# Antibody Fv design against an Opitutaceae DNA-binding protein

Target, a DNA-binding protein from Opitutaceae: MGLTLGKRTSREGKEMNTPASLPNGDEFLLLPEIAPVLRCSVKTVRRLIQDGKLKSVKIRGRVFVLKSAFHDYFHRIKKTR

Starting Fv, numbered sequentially along each chain: VH: EVQLVESGGGLVKPGGSLKLSCTASGFNFSGSSMSWVRQTPEKRLEWVAFISIIINVKYYPDTVKGRFTISRDNAENTLYLQMSSLKSEDTAIYYCARLGFSSNNYWGLGTTLTVSS VL: DIQMTQSPSSLSASLGGRVTITCKASQDVDEFLAWYQHKPGKGPRLLIHYADILRPGIPSRFSGSGSGRDYSFSISNLEPEDVATYYCLQLLRGRSFGAGTKLELK

This is the structural model for those sequences.
């Protein structure tokens, strides 16, 4: 708990345990796996997460995005742009 | 059981072209990002092509950019690598791979390309 | 492209021993760094991602650490099955493998 000192406060996802499997073939994506699809940098993906625009989860303090959450995000921005 | 089976390797002269294929089974191919990775005769691994999920964004390192094209046919569960302007340094074993960093990794057995006069 | 300098190029160590392999990136890779094991006749196997997170099913005698440009990978309690070539891979910007480290037993 006290080992989170020095991290910026953000809208990053809640910490969770590593599950044995995810439903419906879902999986965790690393930010560099997402950035190419959004045609942006990893820094930009981090900013989207910090601003609450892209949902994320944390596993051992590291940020991941569920593939399903990314699909939902991508389709939302496609409709508004 | 997961299988990735590459084909299309062979002997090609410098400046030539070749298309590699990779047939996938046993996993959700269309929902997976896919890569081509090669192992050189010096036993180095080099990542040479990537294709994303969703909109098939393609990425290449500078060494092959403009000469190699990755593509996929999700209906046929098949990944392709079109190679042109081949050079001797392109000689390698080419692997089709699913490189998920939070999911299982799958690799094929490889197909050999030799570029020689 | 980000270059990865991996050292040493080869190692010889005794059963039950410990070895350490390092990778230095040409620029900060923000801990987007993985370690692979590659045995002849098999595809590379992902051991560690995010610099220090062990993949499910990988023995705890494998470990990773590092940040910024400097990363380390260690195998303790060496077993015969650990004979392989080991690679680091950065994935922050593009993908780049280190040159590999061939591990042999004495």

All structures and binding changes here are computed predictions, not measurements.

## CDR-H2 and the target helices

Following VH I53W+I54N+F101I with VL L92V, the Fv is predicted to bind less tightly than the reference, the starting design. (Residues without a VH or VL label are the target's.) VH I54 lies against V37, F70, H71 and F74, whereas the polar asparagine only grazes V37 and F74. VH W53 trades K67 for L29, V37 and F70, VH I101 keeps L30 but loses E33, and VL V92 loosens from V42. Thinner hydrophobic packing is a plausible cause.

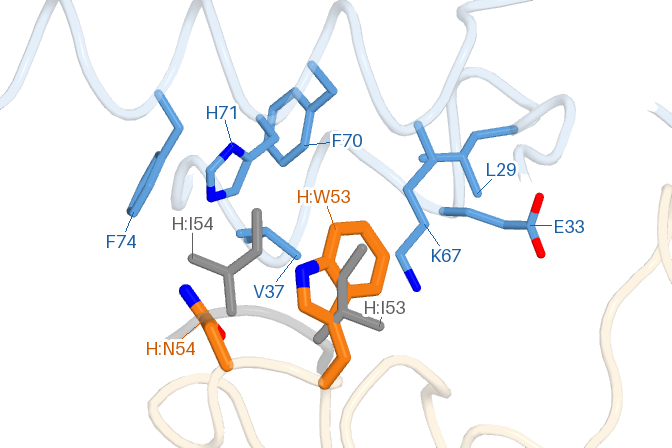
VH I53W+I54N near V37, K67, F70, H71 and F74, with old side chains gray, new ones orange and target residues blue. Dashes in these pictures mark polar contacts in a single prediction; the text follows the consensus of the predictions, so the two can differ.

The pair VH I55Q and VL L91Y compromises predicted affinity. VH Q55 retains F74 but gives up V37, and VL Y91, in CDR-L3, rests on L30 instead of P32. The backbone hydrogen bond from VH G31 to K67 also disappears, as do contacts with H71 and P36.

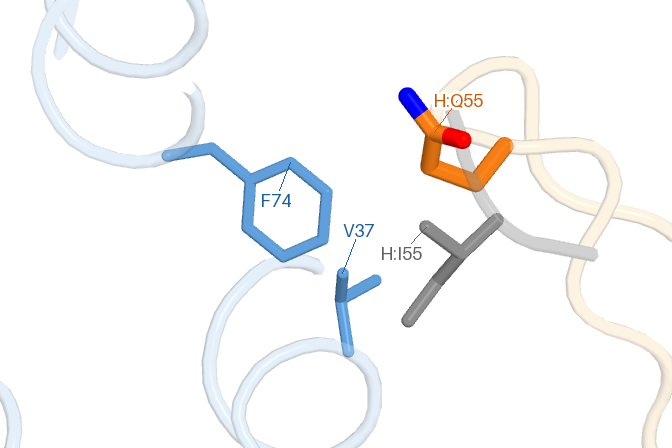
VH I55Q beside target V37 and F74.

VH I54N with VL I53V, when placed in the reference, shifts modelled binding unfavorably. The Fv docks differently, leaving VH N54 near T18, away from the helical patch that isoleucine covers. VL I53 makes only marginal contacts to begin with, so the missing hydrophobic anchor in VH is the likelier explanation.

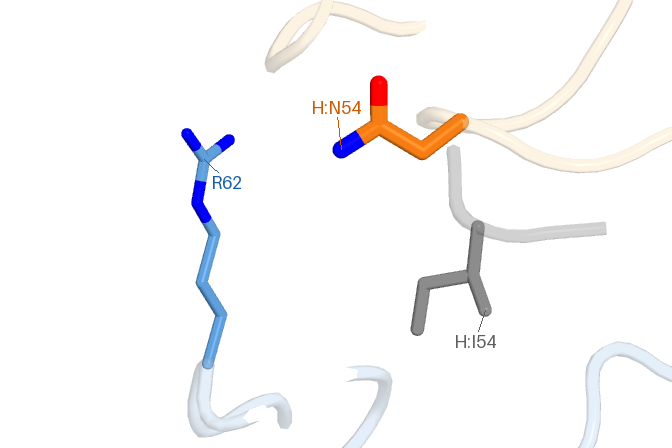
VH I54N and target R62, with the old binder laid onto the new pose.

## CDR-L2 and CDR-H2

For VH R98K with VL E31G+Y50K+I53V, the predicted binding outlook is strongly negative, and no reliable complex emerges. In the reference, VH R98 pairs with E27 and VL E31 with R62. VL Y50 lies across L30, R62 and F64 and forms backbone-mediated hydrogen bonds with R62 and V63. The mutant removes an acid and adds a lysine beside R62, which probably disfavors this pose.

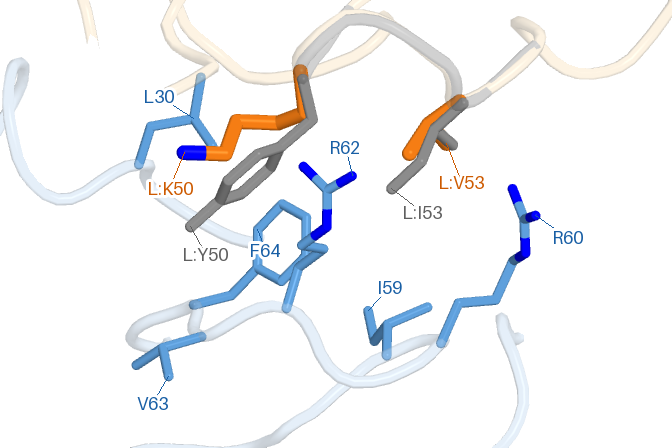
VL Y50K+I53V laid onto the earlier pose, near target L30, R62, V63 and F64.

The computed outcome of VH S52V with VL Y50A is a loss of binding. The Fv adopts another pose, in which VH V52 skims F64 and VL A50 skims V37. Alanine cannot cover the target strands as the tyrosine ring does, which may explain the rearrangement.

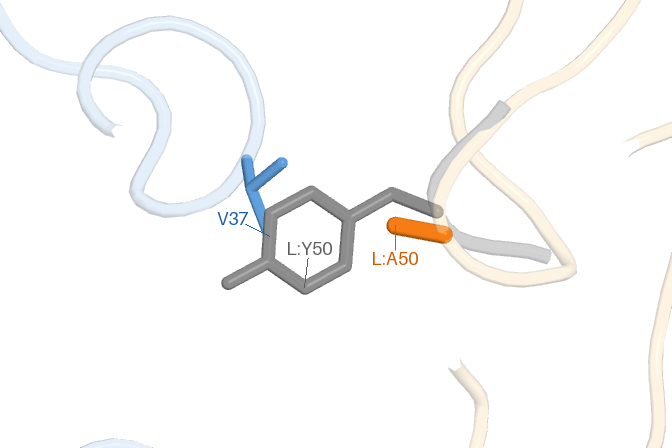
VL Y50A and target V37, with the old binder laid onto the new pose.

Following VH S52D+I53V, the Fv is expected to bind about as tightly as the reference, which is retained. VH D52 settles against V37, which serine hardly reaches, while VH V53 loses K67 and finds no stable partner. Elsewhere a V42 contact appears and a P36 contact goes, so the changes may cancel.

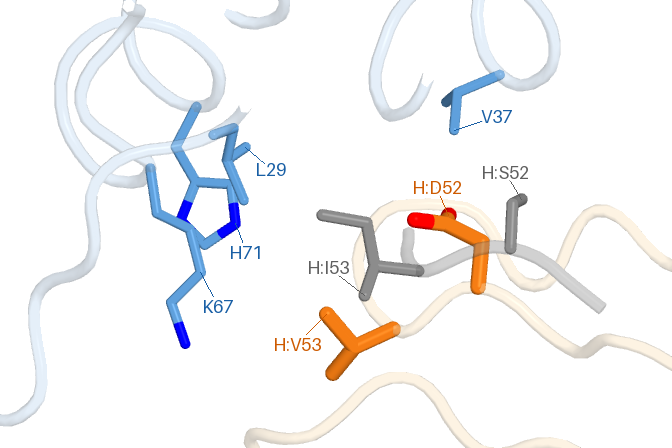
VH S52D+I53V near target L29, V37, K67 and H71.

## The loops around target L30 and P32

The combination of VH L99Y+F101W+S102A and VL F32W lowers predicted affinity. The larger rings do find partners: VH Y99 meets L30, VH W101 moves to T18, F28 and I59, and VL W32 adds L31. However, VH A102 lacks the serine's hydrogen bond to the F28 backbone, and VL Y50 leaves L30. The added bulk may displace existing contacts.

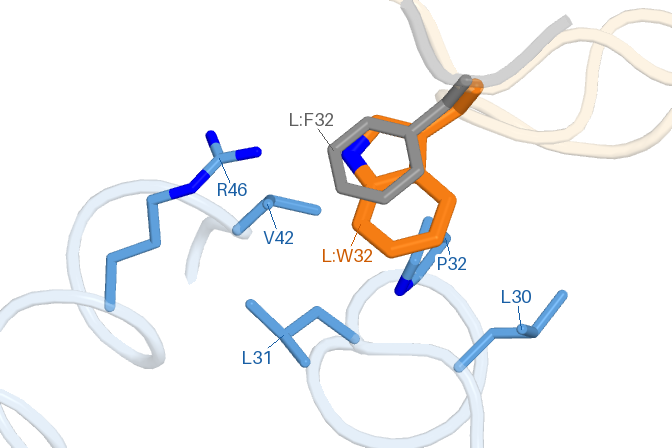
VL F32W among target L30, L31, P32, V42 and R46.

VH V57N with VL L91Y, introduced into the reference, shifts modelled binding sharply for the worse. VH V57 rests on P36, but the asparagine only brushes V37. VL Y91 again exchanges P32 for L30, and the links from VH G31 to K67 and VH I54 to H71 again vanish. That repetition casts suspicion on the tyrosine.

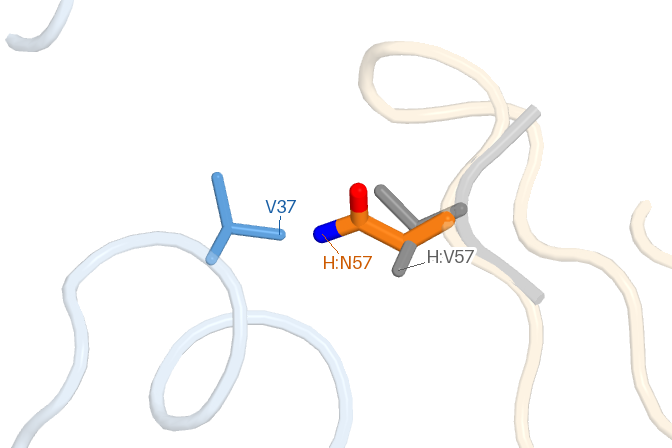
VH V57N and target V37, with the old binder laid onto the new pose.

For VL D30S+F32Y+Y50F+L92H, the computed outlook is strongly negative, with no dependable pose. The replacements remove the acid that pairs with R46, put a polar ring where leucine meets V42, and move a hydroxyl from VL position 50 to 32. Their separate effects cannot be resolved.

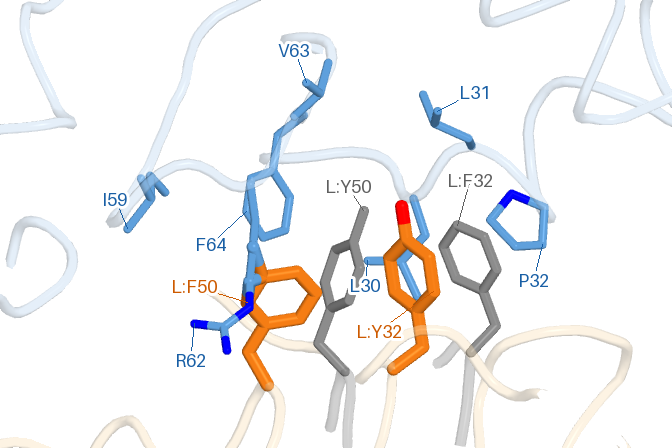
VL F32Y+Y50F near target L30, P32, R62 and F64.

The predicted outcome of VH V57W with VL Y50D+I53F+L92W is a large loss, and the complex cannot be placed with confidence. Tryptophans may crowd the sites at P36 and V42. VL D50 suits R62 in charge but offers no ring for L30 and F64.

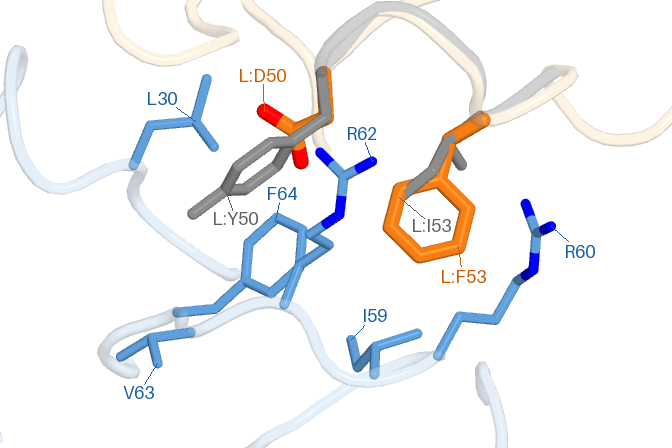
VL Y50D+I53F laid onto the earlier pose, near target L30, R62 and F64.

Following VH S102D with VL F32Y, the Fv is predicted to bind far less tightly, again without a credible pose. VH S102 sits against F28 and hydrogen-bonds to its backbone. Aspartate would put a negative charge on that nonpolar surface, near E27. VL Y32 adds only a hydroxyl to the ring contacting L30 and P32.

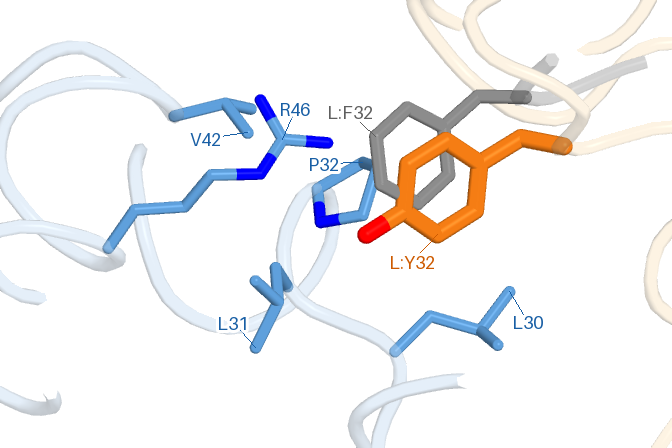
VL F32Y near target L30, L31, P32, V42 and R46.

The pair VH G100Q and VL F32Y boosts predicted affinity and becomes the reference. VH G100 scarcely reaches E33, whereas glutamine hydrogen-bonds to E27. The pose shifts, bringing VH V57 onto R39 and giving the VH F101 backbone a hydrogen bond to E33. VL Y32 keeps L30 and P32. The tyrosine is therefore tolerated, which points to VH S102D as the liability in the preceding mutant.

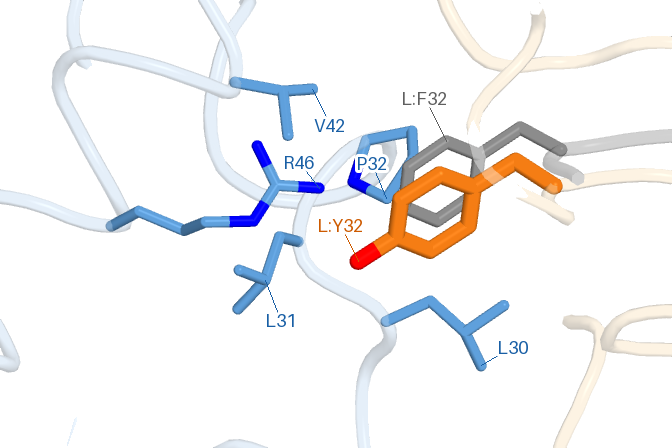
VL F32Y with target L30 and P32 and nearby V42 and R46.

## The VH loops and the K67–F74 face

VH I54V+V57I with VL Y32R+L54I, when placed in the new reference, shifts predicted binding very unfavorably and yields no trustworthy pose. VH V54 has less reach toward V37, H71 and F74, and VL R32 substitutes a positive charge for the ring on L30 and P32. Either could outweigh the two conservative replacements.

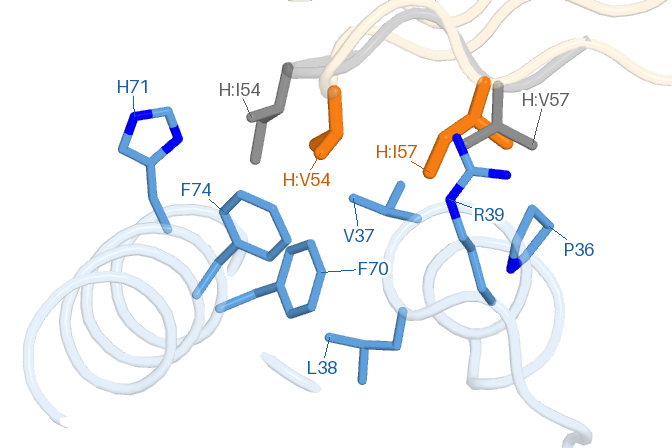
VH I54V+V57I laid onto the earlier pose, near target P36, V37, R39, H71 and F74.

For VH G31W+I54S with VL E31Q+I53Q, the modelled outlook is strongly negative. VH W31 gains K67 and H71 in a shifted pose, but VH S54 retains only a glancing contact with F74. Neutral VL Q31 cannot form the R62 salt bridge, and VL Q53 loses the isoleucine's packing on M16. The new ring evidently does not compensate.

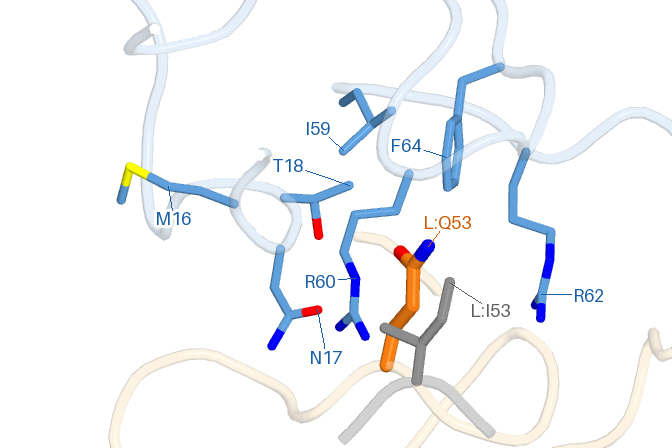
VL I53Q near target M16, N17, T18, I59, R62 and F64.

The computed outcome of VH I53Y+S102A is an improvement in binding, and this mutant becomes the reference. VH I53 only skirts V37 and F70, whereas tyrosine lies against K67 and H71 and hydrogen-bonds to H71. VH A102 keeps the F28 and F64 contacts of the serine, which in this reference no longer hydrogen-bonds there. The tyrosine is the likelier source of the gain, although it is not tested alone.

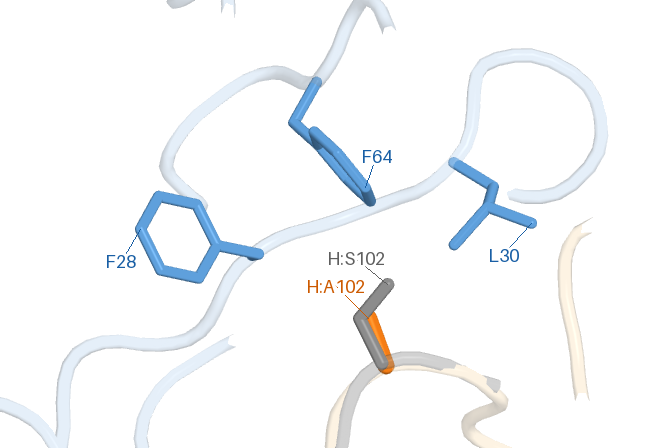
VH S102A beside target F28, L30 and F64.

Following VH G31E+I54L+V57N with VL L91F, the Fv is predicted to bind more tightly, and all four replacements are carried forward. VH E31 turns a backbone hydrogen bond with K67 into a salt bridge. VH L54 covers V37, F70 and F74, where isoleucine now reaches only F74. VH N57 hydrogen-bonds to the P36 and V37 backbone, and VL F91 spans both L30 and P32. VH V57N earlier accompanied a large predicted loss alongside VL L91Y, so its value may depend on the surrounding residues.

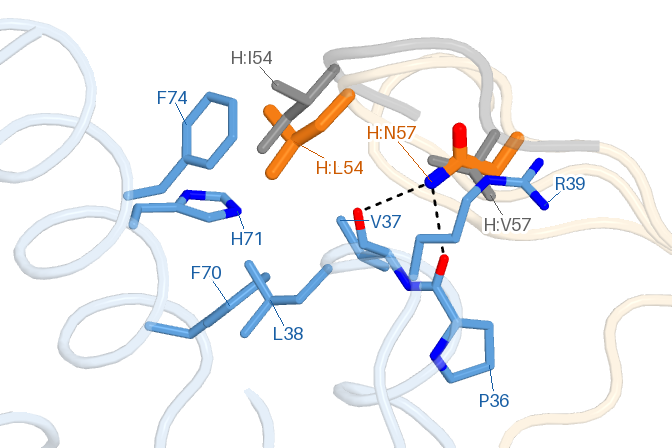
VH I54L+V57N among target P36, V37, R39, F70 and F74.

The combination of VH Y53L+F101W and VL Y32L+P56E severely compromises predicted affinity. The Fv docks differently: VH L53 lands on F28 and F64, VH W101 on L29, K67 and F70, and VL L32 on H71, while VL E56 has no lasting contact. Removing the tyrosines that meet H71 and P32 probably undermines the previous orientation.

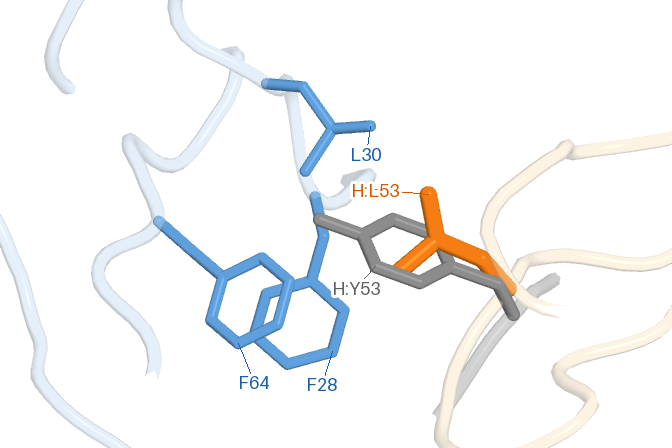
VH Y53L and target F28, L30 and F64, with the old binder laid onto the new pose.

## The complete interface

The best design carries VH G31E+I53Y+I54L+V57N+G100Q+S102A and VL F32Y+L91F. It is predicted to bind far better than the starting Fv, with a confidently modelled interface.

Final Fv: VH: EVQLVESGGGLVKPGGSLKLSCTASGFNFSESSMSWVRQTPEKRLEWVAFISYLINNKYYPDTVKGRFTISRDNAENTLYLQMSSLKSEDTAIYYCARLQFASNNYWGLGTTLTVSS VL: DIQMTQSPSSLSASLGGRVTITCKASQDVDEYLAWYQHKPGKGPRLLIHYADILRPGIPSRFSGSGSGRDYSFSISNLEPEDVATYYCLQFLRGRSFGAGTKLELK

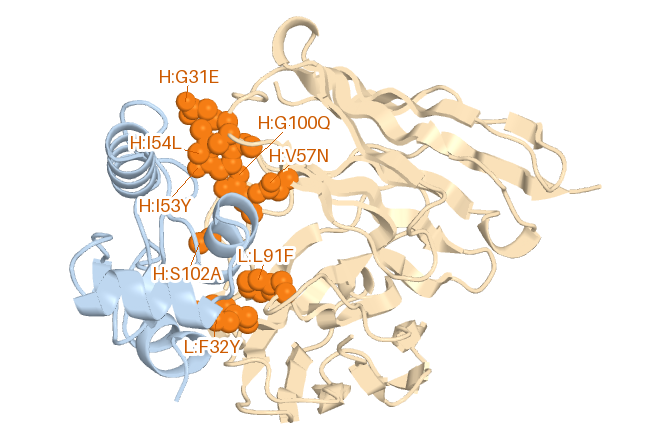
The final complex, with the target pale blue, the binder pale orange and side chains that differ from the start as orange spheres.

The predictions favor a binder that covers two hydrophobic patches and matches the charges around them, although no replacement is tested singly. On the helical patch of V37, F70, H71 and F74, they favor tyrosine at VH 53 and leucine or isoleucine at VH 54 and 55. VH N57 and Y59 bind the neighboring backbone at P36.

On the patch of F28, L30, P32 and F64, they favor tyrosine at VL 50, phenylalanine or tyrosine at VL 32, phenylalanine at VL 91 and a small neutral residue at VH 102. Around these patches, VH E31 pairs with K67, VH R98 with E27, VL D30 with R46, and VL E31 and D52 with R62. VH Q100 is retained, though its E27 bond does not persist in the final model.

The predictions argue against small or polar residues at VH 54, an acid at VH 102, tyrosine at VL 91, and removal of VL Y50 or the acids facing R46 and R62. Every mutant that introduces tryptophan is also predicted to bind worse, even where the ring makes new contacts.